# A nanobody interface with bacterial cytidine deaminase

The target was a bacterial cytidine deaminase: MSIKIDTLIIKSKDVLKNSYSKYSNFKVGASVLGDNGKVYVGTNIENSSYGLTICAERVAIFSAVSDGVKLINKLVLTSEEDNYITPCGACRQVLSEFSNKYTEIILVNKKGEFIIKTVEELLPLAFKI

The starting binder was a nanobody, numbered sequentially rather than by an antibody scheme: EVQLQESGGGLVQAGGSLRLSCAASGSILEDGAMGWYRQAPGKQREVVAVILADGITSYVDSVKGRFTISRDNAKNTVYLQMNSLKPEDTAVYYCNVDSDDDDDLEEWGKGTLVTVSS

All structures and rankings here are in silico predictions of binding, not measurements.

## The CDRs and the target's N-terminus

The first mutant carried D98R in CDR3, where the aspartate had grazed target I3 and K4. It ranked far lower than the starting design, which remained the template. No reliable binding mode was predicted. A long, positively charged side chain near target K4 was probably unfavorable.

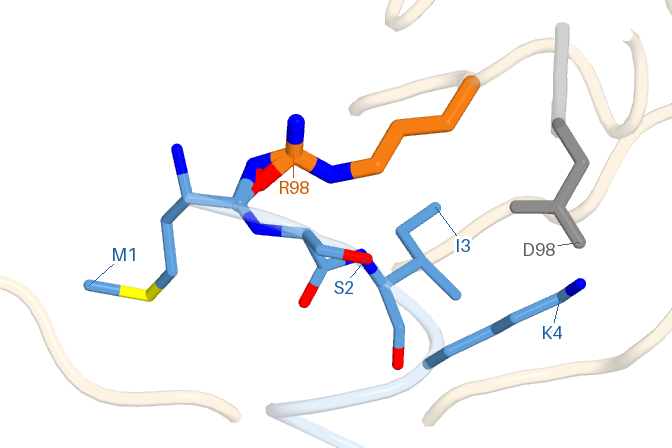
Close-up of D98R with target M1, S2, I3 and K4, showing the old side chain in gray, the new one in orange and target residues in blue. In every panel, a dashed line is a polar contact in that particular model; only those that persist from model to model count as bonds in the text.

The next mutant paired M34T in CDR1 with S58L in CDR2. The methionine had brushed target I3, and the serine had rested against target I10. This pair ranked higher and became the template. T34 stayed marginal, whereas L58 lay across target T7, I10 and K11, although binder T57 lost its backbone hydrogen bond to K11. Leucine plausibly covered more nonpolar helix surface, including the hydrocarbon stem of the lysine, but the two mutations were not separated.

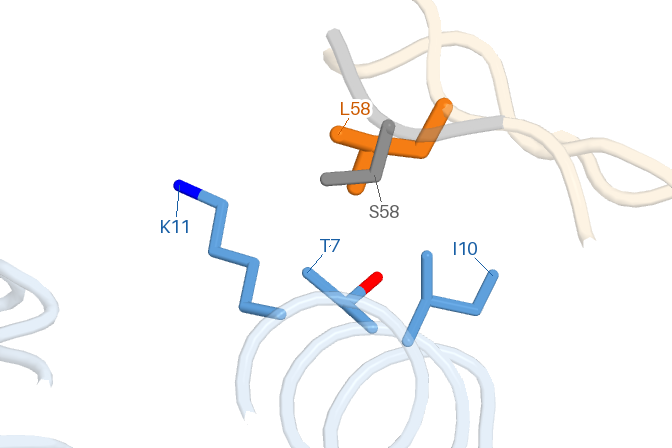
S58L beside target T7, I10 and K11.

D101T replaced a CDR3 aspartate that had no lasting contact with the target. The ranking was essentially unchanged, and the template was kept. The threonine only skimmed target K4, suggesting a peripheral position.

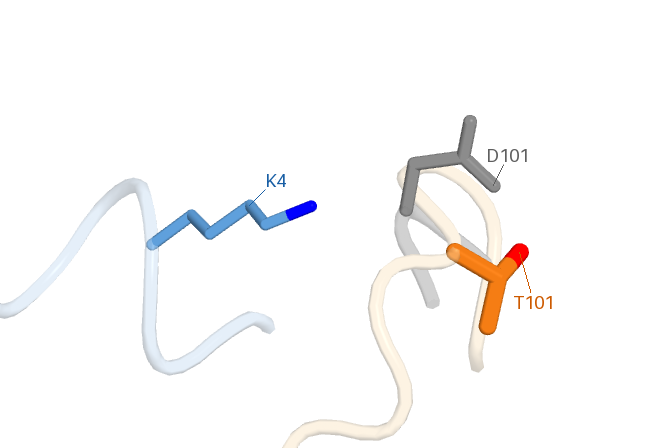
D101T shown with target K4.

G35A, V50F and D103Q were introduced together. Binder V50 had sat against target I3, while G35 lightly touched the same residue and D103 lightly touched target S2. The mutant fell far below the template, and its placement on the target was uncertain. Enlarging both residues beside I3 may have crowded its docking site, though a contribution from the lost charge at 103 could not be excluded.

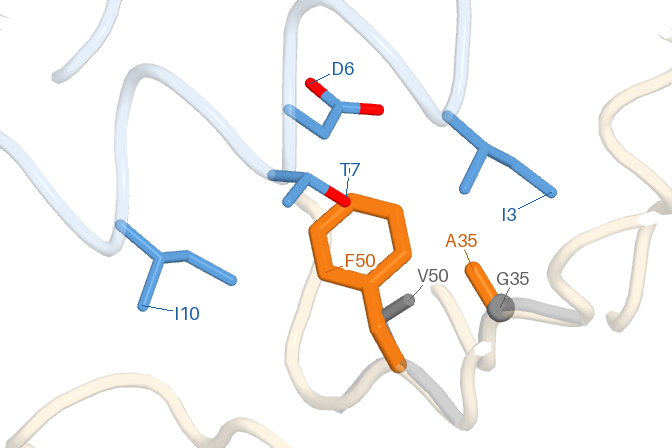
V50F and G35A laid onto the template's pose, with target I3, D6, T7 and I10.

Another mutant combined T34R, Y59K and D98V. In the template, T34 grazed target I3, Y59 grazed target I10, and D98 leaned on target I3 and K4. A much lower ranking followed. The nanobody adopted a different pose, with R34 and V98 disengaged and the backbone of K59 hydrogen-bonded to that of target G112 and F114. Adding positive charges while removing an acid may have disfavored the original, lysine-rich site.

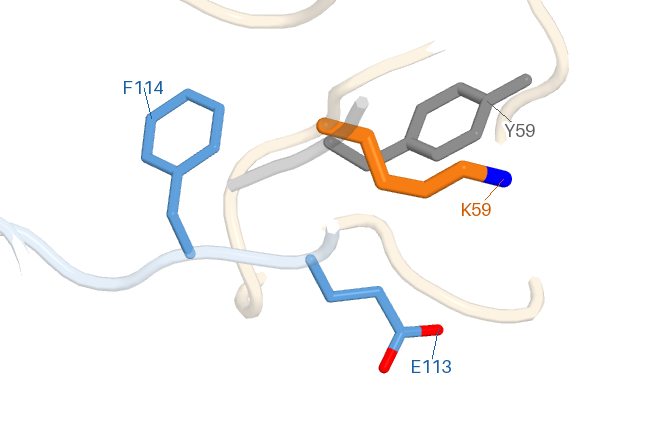
Y59K with target E113 and F114, the template being laid onto the new pose.

Y59F and D101Y altered a residue in slight contact with target I10 and another with no persistent contact. This mutant ranked level with the template and was not adopted. F59 still brushed I10 and Y101 stayed unengaged, so the hydroxyl at 59 and the charge at 101 both seemed dispensable.

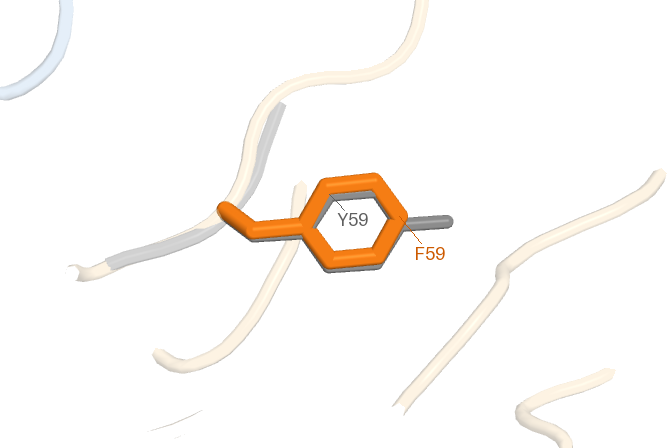
Close-up of Y59F, with no target residue near enough to be drawn.

## The helix face around target I3 and I10

L58F was combined with V97L and D103T. Binder L58 had spanned target T7, I10 and K11, while V97 and D103 had made faint contact with target I3 and S2, respectively. The combination ranked far lower, yielding no dependable model of the complex. Extra bulk against the helix was a possible cause, but the three effects could not be disentangled.

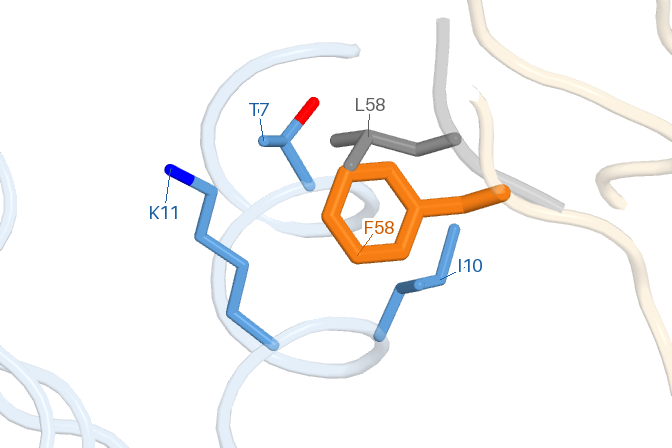
L58F alongside target T7, I10 and K11.

T34D and Y59Q changed two residues that had only glancing contacts, with target I3 and I10 respectively. The ranking dropped sharply, and no binding orientation could be trusted. Such slight contacts did not explain the result. Position 34 usually points into a nanobody's core, where an aspartate would be costly, so the problem may have lain within the binder.

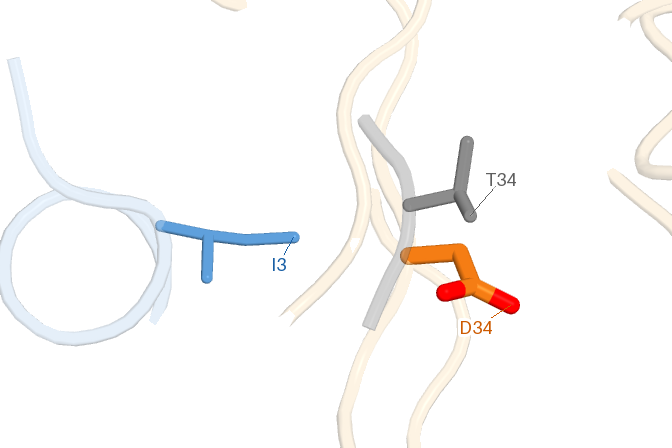
T34D shown with target I3.

The following mutant contained G35I and L58Y, replacing the glycine at the edge of target I3 and the leucine over target T7, I10 and K11. It ranked well below the template and had no convincing predicted pose. Both mutations added volume facing the target, which may have prevented the helix from settling against the binder.

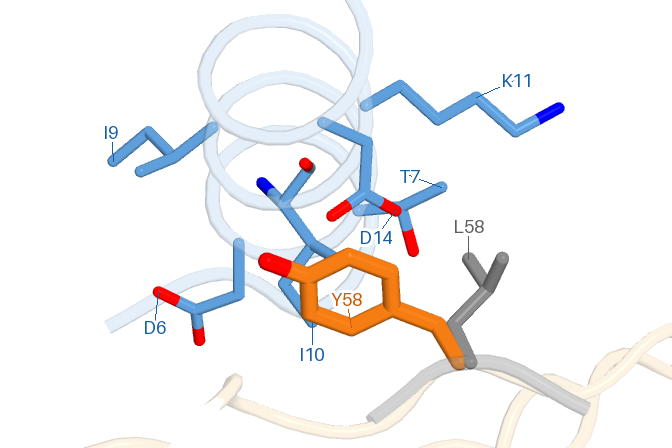
L58Y laid onto the template's pose, with target D6, T7, I9, I10, K11 and D14.

L58Y was then made alone, again replacing the leucine that covered target T7, I10 and K11. This mutant ranked lower, and the template stood. The pose shifted, and Y58 retained only I10. Binder V47 and V60 lost I10, while V50 gained it and L52 reached both T7 and I10. The ring apparently did not fit the original arrangement. Since the preceding double mutant had fared worse still, G35I probably imposed a penalty of its own.

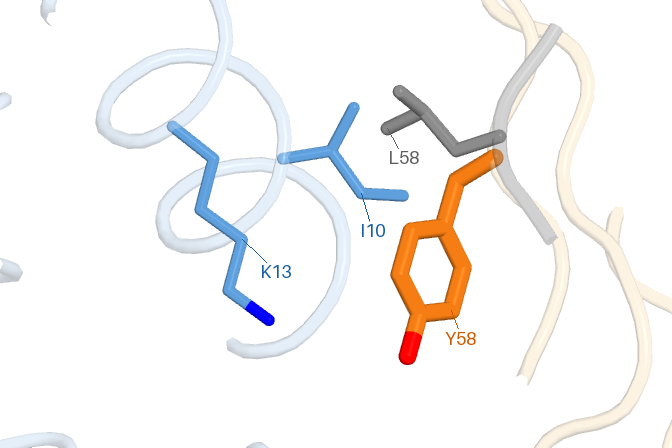
L58Y with target I10 and K13, the template being laid onto the new pose.

## CDR3 and the start of the helix

D101N neutralized the CDR3 aspartate that lacked a stable target contact. It ranked neither higher nor lower to any appreciable degree and was not retained. N101 was also unengaged, although neighboring binder D102 formed salt bridges with target K4 and K74. Exposed ion pairs on a flexible loop may contribute little, because water competes for both charges.

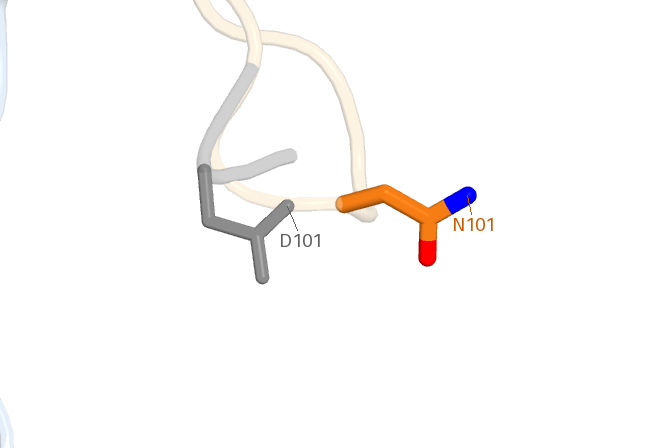
D101N with the template laid onto the new pose and no target residue close enough to be drawn.

G32L, A53T and D98E came as a set. Neither G32 nor A53 had contacted the target consistently, whereas D98 had rested against target I3 and K4. The mutant ranked higher and took over as the template, with all three mutations carried forward. L32 and T53 remained out of contact. E98, however, lay against target S2 and I3 and hydrogen-bonded to S2 and to the backbone of I3 and K4. The first turn of a helix has unpaired amide groups that suit a carboxylate, and the extra methylene of glutamate probably brought them within reach. This was the likeliest source of the gain, although D98E was never tested alone.

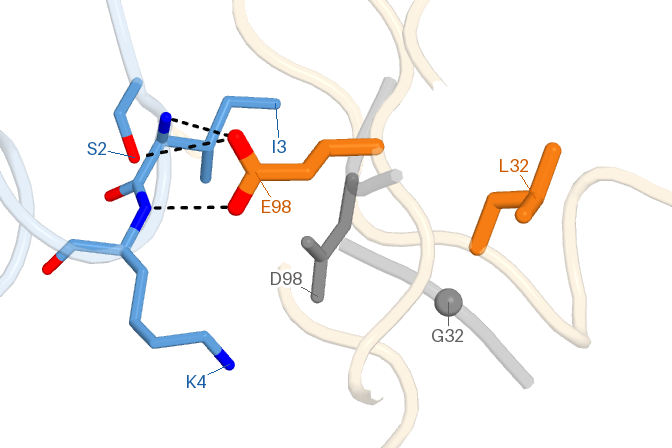
D98E and G32L, shown with target S2, I3 and K4.

L52Q and E98H replaced a leucine that brushed target T7 and the glutamate bonded to target S2, I3 and K4. Relative to the new template, the ranking was far lower. The complex could not be modelled with confidence. Histidine lacks the carboxylate that had capped the helix, and its poor showing matched those of the arginine and valine mutants at 98, though L52Q may have shared the responsibility.

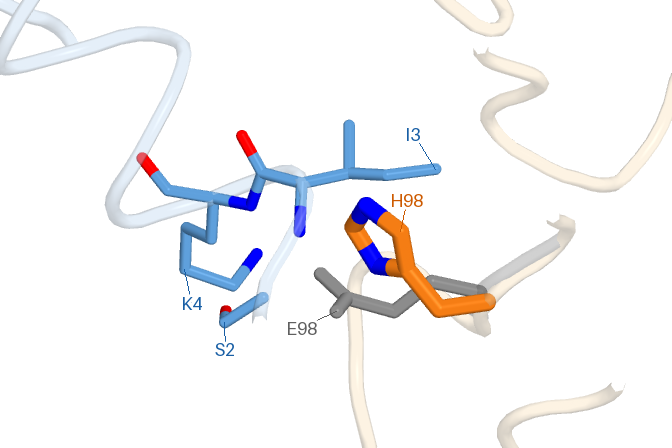
E98H laid onto the template's pose, with target S2, I3 and K4.

## CDR2 and its neighbors along the helix

I56E placed an acid at a CDR2 position where isoleucine had made no regular target contact. This single mutation ranked higher, and the mutant became the template. E56 formed a salt bridge with target K11, and binder L52 settled against target T7. An idle hydrophobic side chain had given way to a complementary charge, which plausibly also held CDR2 closer to the helix.

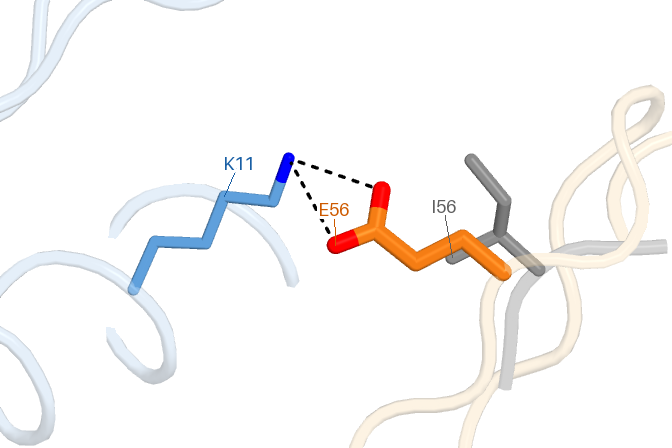
I56E beside target K11.

A33D and L105F were tried together. Binder A33 had sat against target I3, while L105 had no sustained contact in this template. The two designs ranked about equally, so the template stayed. D33 still met I3, F105 remained unengaged, and binder L52 lost its contact with target T7. Position 33 appeared to tolerate a small acid, perhaps because target K4 was nearby.

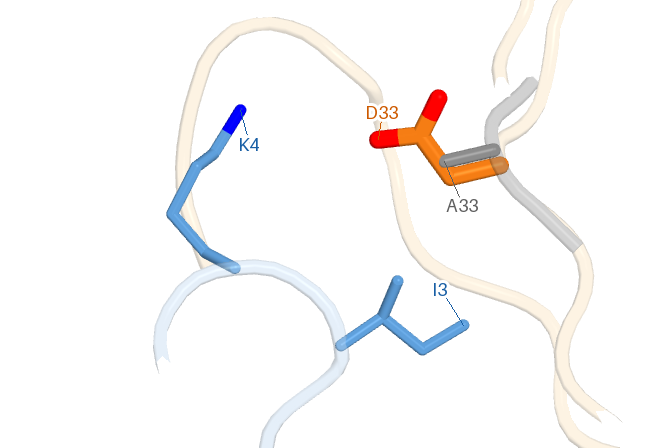
A33D shown with target I3 and K4.

A further mutant carried V50I, L58Q and S99W. The valine had contacted target I3, the leucine had covered target T7, I10 and K11, and the serine backbone had hydrogen-bonded to target K4. It ranked below the template. I50 extended its contacts from I3 to target D6 and T7, and W99 kept the backbone bond, but Q58 no longer reached T7. Binder L52 also lost T7, binder R45 lost target M1, and the binder's own D103 and E104 came close together. Poorer nonpolar coverage at 58 may have outweighed the wider contacts at 50, although no mutation was isolated.

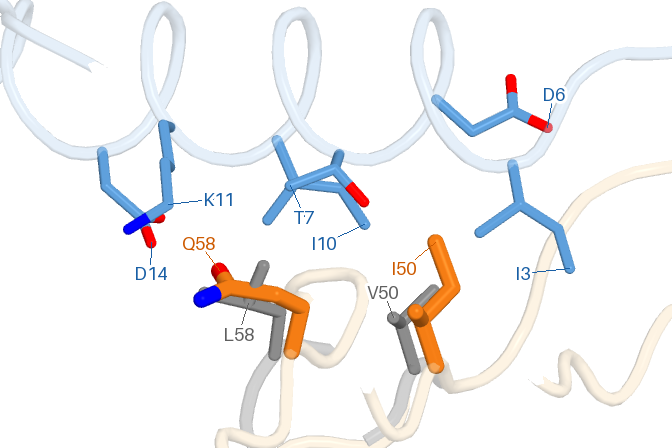
L58Q and V50I with target I3, D6, T7, I10, K11 and D14.

L58F was next examined by itself, in place of the leucine lying over target T7, I10 and K11. The mutant ranked far lower. F58 touched the same residues, and binder V47 gained target I10 while L52 lost target T7. These modest changes did not account for so large a fall. As with tyrosine, a rigid ring may have matched the helix surface less well than a branched aliphatic chain.

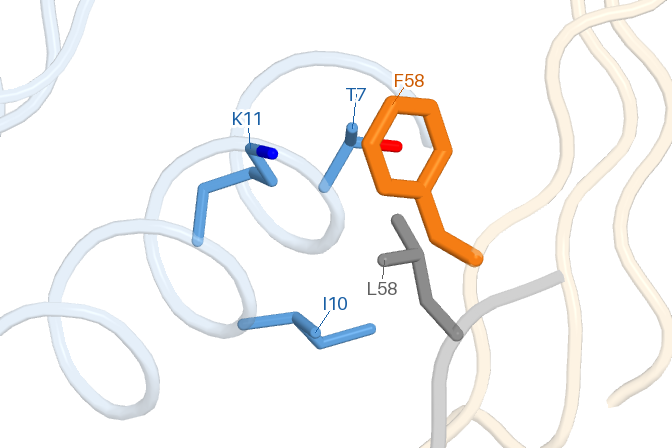
The single mutation L58F with target T7, I10 and K11.

A33S, L58K and N96D altered the alanine against target I3, the leucine over target T7, I10 and K11, and an asparagine that just reached I3. The result was a far lower ranking, without a credible binding mode. Lysine at 58 would have put a positive charge beside target K11, and the other mutations made the surroundings of I3 more polar. Either could have contributed.

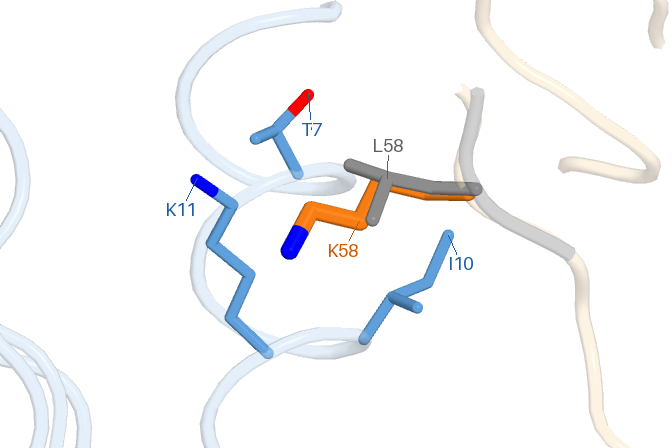
L58K laid onto the template's pose, with target T7, I10 and K11.

## The interface as a whole

The best design was the template established by I56E, which carried G32L, M34T, A53T, I56E, S58L and D98E. It ranked far higher than the starting nanobody, and its interface was predicted with confidence.

Its sequence was: EVQLQESGGGLVQAGGSLRLSCAASGSILEDLATGWYRQAPGKQREVVAVILTDGETLYVDSVKGRFTISRDNAKNTVYLQMNSLKPEDTAVYYCNVESDDDDDLEEWGKGTLVTVSS

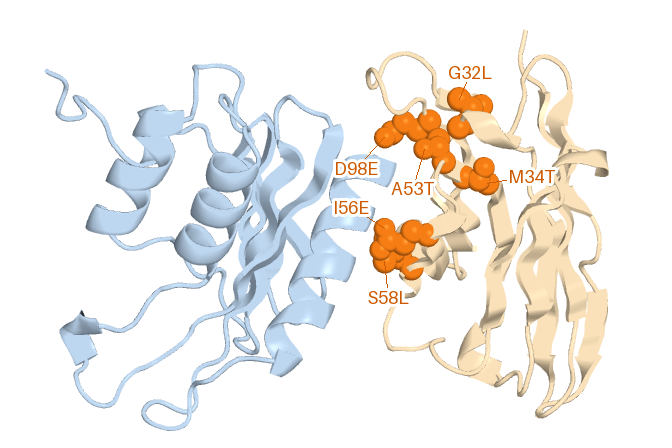
The final complex, with the target in pale blue, the binder in pale orange and the side chains that differ from the start as orange spheres.

The predictions favored a binder that cradled the target's N-terminal helix with compact nonpolar side chains. Binder A33, Y37 and V50 surrounded target I3, while L52, L58 and V60 covered the stretch from target T7 to K11. In the framework, Y37 and V47 met target D6, the tyrosine through a hydrogen bond, and Y37, R45 and W108 contacted target M1. Leucine was the preferred residue among those tried at 58.

Around this core, the models favored acids. Binder E98 capped the helix and paired with target K4, supported by the backbone of S99 and by D103, which bridged target K4 and K74. Binder E56 paired with target K11. Binder D61 and K64 formed salt bridges with target K17 and D14, respectively, although each also lay near a like charge. Position 101 was largely indifferent to substitution.

The predictions argued most directly against aromatic rings at 58 and arginine at 98. Evidence from combined mutations also weighed against other non-acidic residues at 98, glutamine or lysine at 58, charge at 34, and added bulk at 35, beside target I3.